Researcher: The target is GimC subunit beta from Nanoarchaeota: MVSEEEITSKYEEFENLRQAYLLIENKRQKVLQDLAETENALKELSNLPDDKKVYFMIGNVLIEKDKKELINKLNEDKEILKVEAEKLKKQSDIYKEKLNSLTKELNDLLKRSNLQSK

The starting design is a 79-residue minibinder: SLLEIAERNAAMGQKIVKQLENLTMGWLRVHIWVFEFLKNALEEAIPRMKDEGKKRRGEKALKIILEILEEFYKYRDAN

How does it sit on the target?

Modeller: Every structure and outcome here is a computed prediction, with nothing measured. On the binder's first helix, L2 meets target E4 and L115, I5 lies against T8 and Y11, and N9 hydrogen-bonds to Y11 and R18. Its second helix lays V30, W33, V34 and F37 across a helical target surface that includes Y11, F14, L99 and L106. Binder A45, R48 and M49 reach the target's tail.

Researcher: Give me a call on M49Y: keep, cut, or indifferent?

Modeller: Cut; predicted binding worsens sharply. Binder M49 sits in a loop against target S117, and with tyrosine the design cannot be placed reliably. A rigid ring may fit there less easily than flexible methionine.

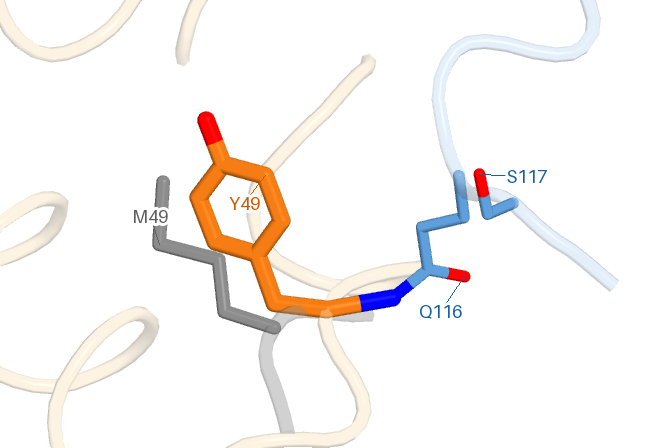
M49Y near target Q116 and S117, with the old side chain gray, the new one orange and target residues blue. The close-ups each come from a single predicted structure, whose polar contacts are dashed; only those that persist from model to model count as bonds in the text.

Researcher: If R8M and V34E were the only differences, would binding remain the same?

Modeller: No, it is predicted to fall steeply. Binder R8 only grazes target Y11, while V34 nestles against Y11, F14 and R18. No dependable pose emerges. Burying a charge beside aromatic rings could be costly, but neither substitution is tested alone.

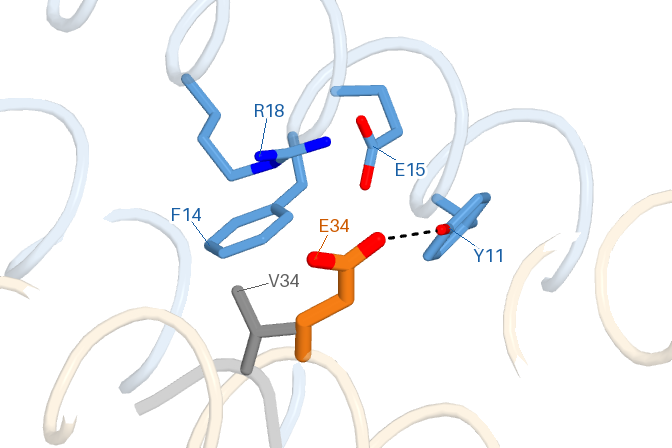
V34E among target Y11, F14, E15 and R18.

Researcher: With I5L and H31R, is binding tightened or loosened?

Modeller: Greatly loosened, by the look of the prediction, and the pose becomes uncertain. Binder I5 rests on target T8 and Y11, and H31 brushes R18 and L22. Leucine's different branching or a positive charge near target R18 might be responsible.

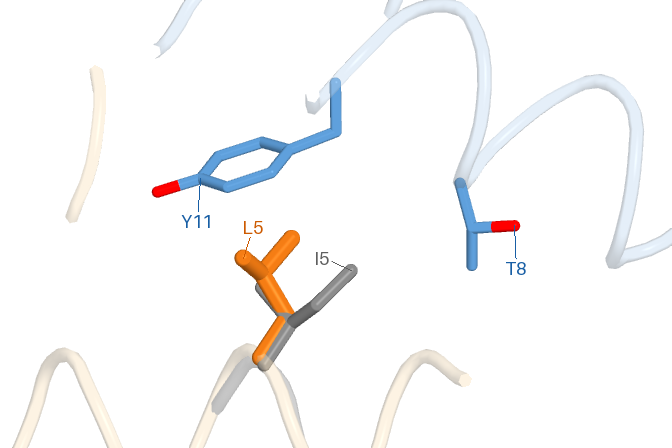
I5L by target T8 and Y11, with the variant overlaid on the earlier pose.

Researcher: Does L3K reduce the binder's affinity?

Modeller: Yes, it greatly reduces the predicted affinity, leaving no trustworthy placement. Binder L3, in the first helix, hardly reaches target E4, so the contacts do not explain this.

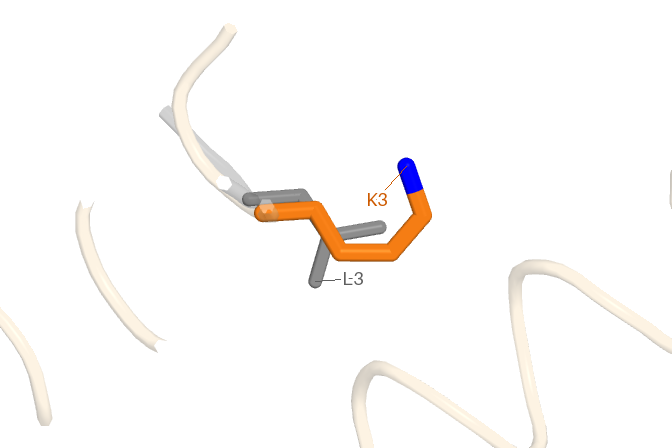
L3K, with no target residue close enough to draw.

Researcher: Is the A45V design better, worse, or the same?

Modeller: Far worse in predicted binding, so the starting design remains the parent sequence. Binder A45 lies against target L115, and valine leaves the pose unresolved. Its branching may crowd that spot or suit the helix less well.

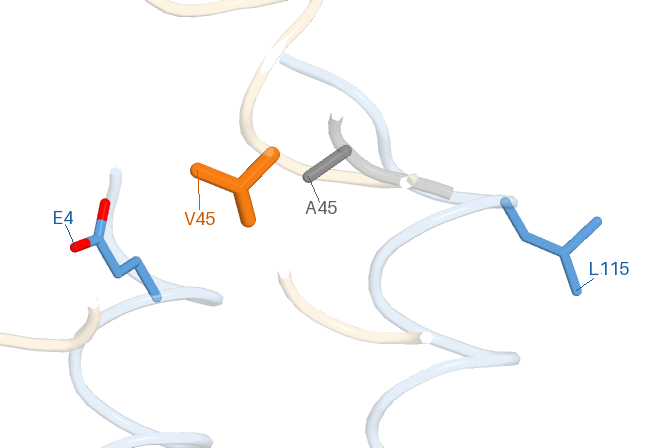
A45V beside target E4 and L115.

Researcher: What is your call on V34A: keep, cut, or indifferent?

Modeller: Keep; modelled binding improves, and this becomes the parent sequence. Alanine still touches target Y11 and F14 but lets go of R18. Meanwhile binder R8 gains a salt bridge to target E15, and binder N9 gains a hydrogen bond to E15 and packing against Y11. The smaller side chain plausibly lets the first helix settle closer.

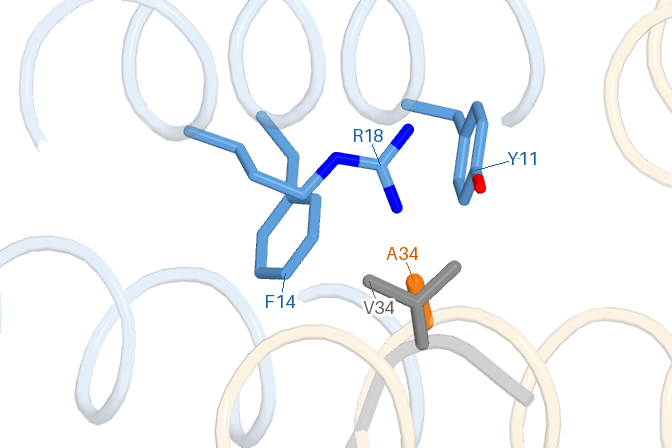
V34A with target Y11, F14 and R18.

Researcher: If V30I were the only difference from that parent sequence, would binding stay the same?

Modeller: No, it would be expected to decrease. Binder V30 fits among target R18, Y21 and L99, whereas isoleucine retains only R18. Binder W33 shifts from target L99 toward F14, L106 and N107, and binder N9 loses target Y11. The extra carbon seems to disturb a close fit.

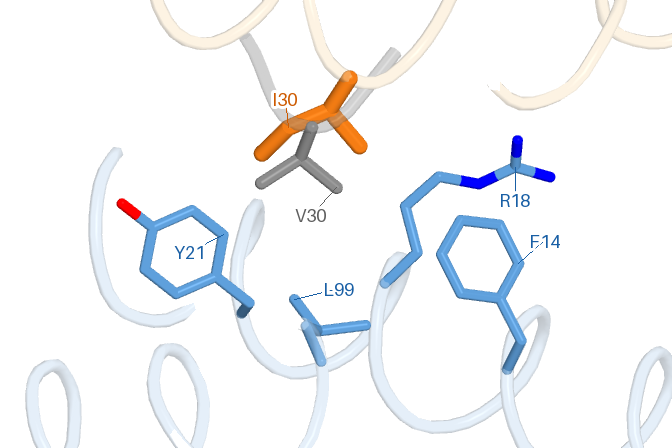
V30I amid target F14, R18, Y21 and L99.

Researcher: Does W33T tighten or loosen binding?

Modeller: It loosens predicted binding considerably. Binder W33 spans target L99, N100 and T103, while threonine reaches only T103. Binder V30 also loses target Y21 and L99, and new contacts elsewhere apparently cannot compensate. The broad ring probably supports the packing around it.

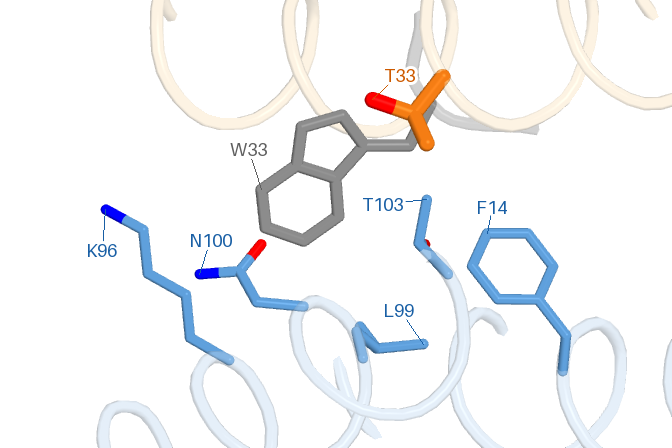
W33T facing target F14, K96, L99, N100 and T103.

Researcher: Do N9E and E44K together reduce affinity?

Modeller: No, they raise the computed affinity, and both enter the parent sequence. Binder E9 keeps the hydrogen bond to target Y11 and forms a salt bridge with R18, though it sits near like-charged E15, which loses its bridge to binder R8. On the second helix, E44 scarcely met target S113. Lysine lies along target L110 and L115 and hydrogen-bonds to the backbone of L110, K111 and S113, where a helix ends and exposed carbonyls should welcome a positive charge. Either substitution, or both, could supply the gain.

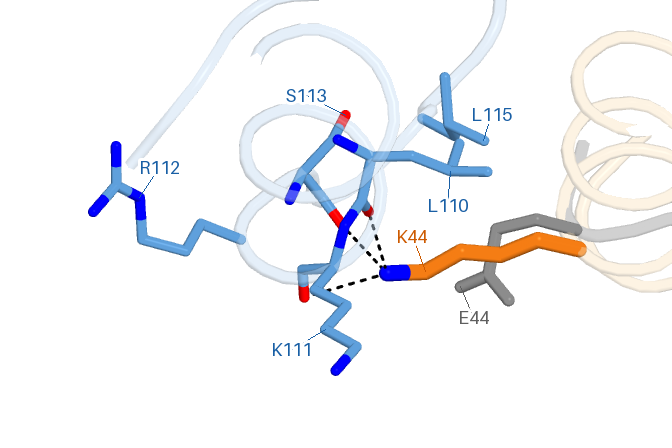
E44K with target L110, K111, R112, S113 and L115.

Researcher: Is F37Y better, worse, or the same as the parent sequence?

Modeller: Worse, as modelled. Either ring contacts target I7, Y11, L106, N107 and L110. Tyrosine adds a hydrogen bond to the L106 backbone, and binder R8 regains target E15, so the contacts alone do not explain the decline. Perhaps stripping water from a hydroxyl in this mostly hydrophobic site costs more than the bond repays.

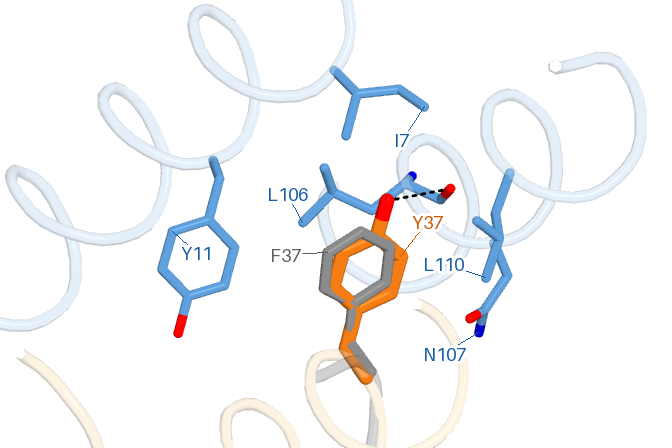
F37Y among target I7, Y11, L106, N107 and L110.

Researcher: Keep, cut, or indifferent on R29E?

Modeller: Keep; predicted binding improves, and E29 joins the parent sequence. Arginine on the binder's second helix put a positive charge beside target K96. Glutamate rests against that lysine and forms a salt bridge, likely turning repulsion into attraction. The bridge from binder R8 to target E15 also returns, although binder H31 slips off target L22.

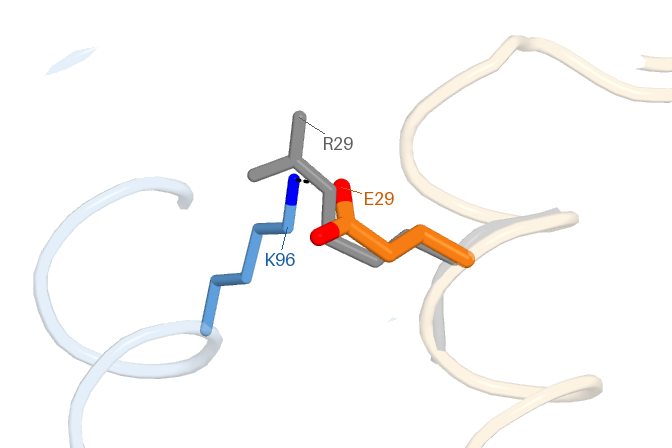
R29E next to target K96.

Researcher: With E9M as the only change, would binding remain the same?

Modeller: No, the prediction is a large decrease, with a different pose. Methionine touches target T8 and Y11 but cannot reproduce glutamate's hydrogen bond to Y11 or salt bridge to R18. Those polar links may hold the first helix in register.

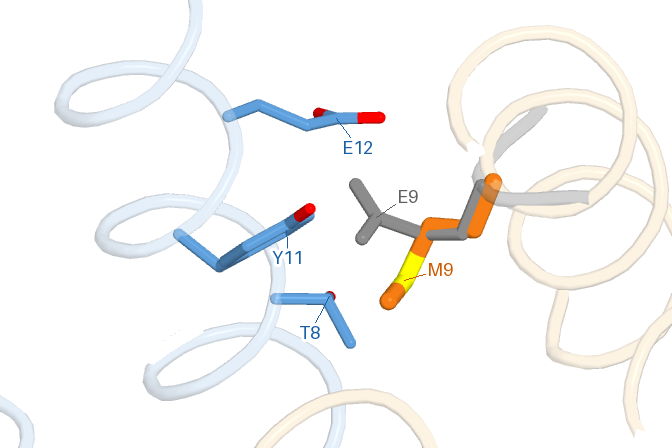
E9M near target T8, Y11 and E12, with the old binder overlaid on the new pose.

Researcher: With G26L, is binding tightened or loosened?

Modeller: Loosened, going by the prediction. Binder G26, early in the second helix, only skims target Y21 and K96. Leucine settles against Y21, but binder T24 in the adjoining loop loses its hydrogen bond to target E25 and its contact with Q29. The added bulk may push that loop away.

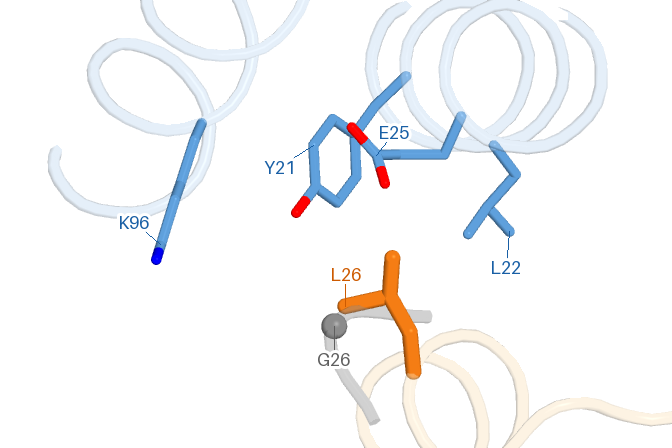
G26L with target Y21, L22, E25 and K96.

Researcher: Do N40R and R48K reduce affinity?

Modeller: Yes, expected affinity drops a long way, and no convincing pose remains. Binder N40 makes only glancing contact with target N107 and L110, while R48 hydrogen-bonds to the target's N114 backbone and leans on L115. The shorter lysine might miss that bond, but N40R could equally be the cause.

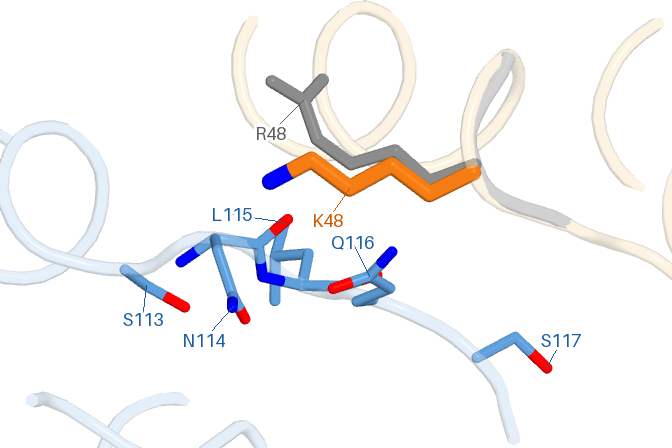
R48K along target S113 to S117, with the variant overlaid on the earlier pose.

Researcher: How does W33R compare with the parent sequence: better, worse, or the same?

Modeller: Worse, for predicted binding. Arginine hydrogen-bonds to target N100 and keeps T103, but gives up tryptophan's packing against K96 and L99. Binder E29 also loses its bridge to K96. As with threonine, the likely problem is the missing ring surface.

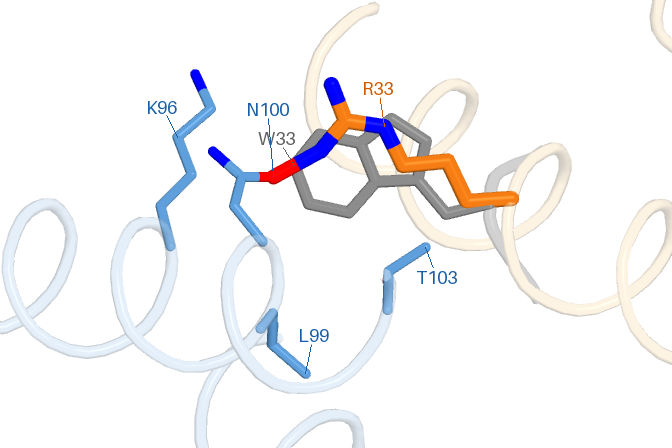
W33R facing target K96, L99, N100 and T103.

Researcher: Give me a call on A34Y with L38M: keep, cut, or indifferent?

Modeller: Cut; computed binding is much poorer. Binder A34 touches target F14, while tyrosine also presses on Y11 and R18 and hydrogen-bonds to Y11 and E15. Binder R8 loses its bridge to E15. Binder position 38 meets target Y11 with either side chain. Crowding at 34 would fit the earlier benefit of alanine, though methionine may contribute.

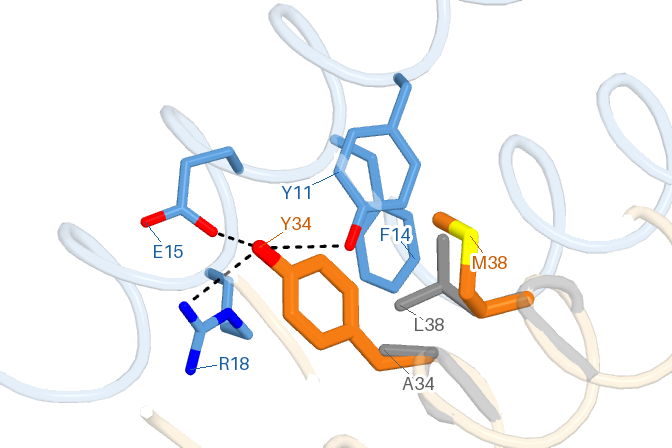
A34Y and L38M with target Y11, F14, E15 and R18.

Researcher: If E9R were the only difference from the parent sequence, would binding be unchanged?

Modeller: No, it is predicted to weaken greatly, and the binder sits differently. Arginine still touches target Y11, but the hydrogen bond to it and the salt bridge to R18 disappear. Methionine loses the same links, and here repulsion from target R18 may add to the cost.

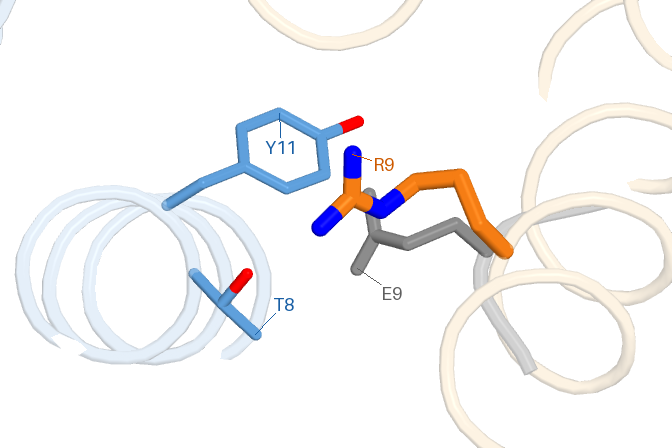
E9R near target T8 and Y11, with the old binder overlaid on the new pose.

Researcher: Which design comes out best overall?

Modeller: The one carrying N9E, R29E, V34A and E44K, which has a confidently modelled interface and far better predicted binding than the start: SLLEIAEREAAMGQKIVKQLENLTMGWLEVHIWAFEFLKNALEKAIPRMKDEGKKRRGEKALKIILEILEEFYKYRDAN

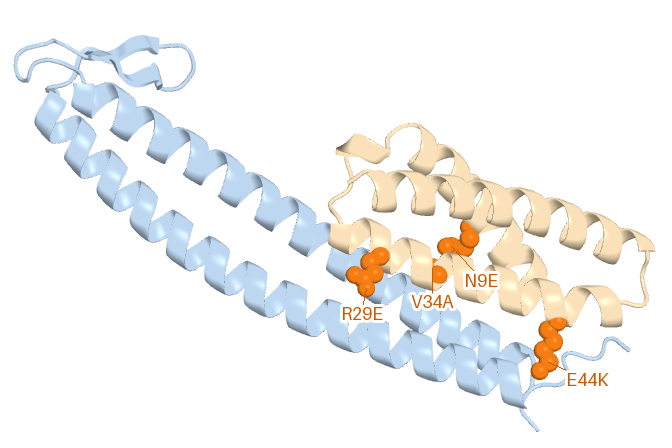
The whole final complex, with the target pale blue, the binder pale orange and side chains that differ from the start as orange spheres.

Researcher: What does this target want from a binder?

Modeller: The predictions favor a closely fitted hydrophobic face on the binder's second helix: valine at 30 against target R18, Y21 and L99, tryptophan at 33 across L99 and T103, a small alanine at 34 against F14, and phenylalanine at 37 beside I7, L106 and L110. Binder L2, I5 and W27 extend that packing.

Around it, they favor complementary polar groups. Binder E29 pairs with target K96, and binder R8 with target E15. Glutamate at binder position 9 engages target Y11 and R18, and lysine at 44 reaches the backbone at the end of a target helix, although those two substitutions are introduced only as a pair.

They disfavor extra bulk at binder positions 26, 30 and 45, and probably 34, as well as losing the ring at 33, adding a hydroxyl at 37, or putting methionine or arginine at 9. Even the peripheral L3K and M49Y fare badly in the starting design. Added contacts are no guarantee either: several designs gain a hydrogen bond and are still predicted to bind less well.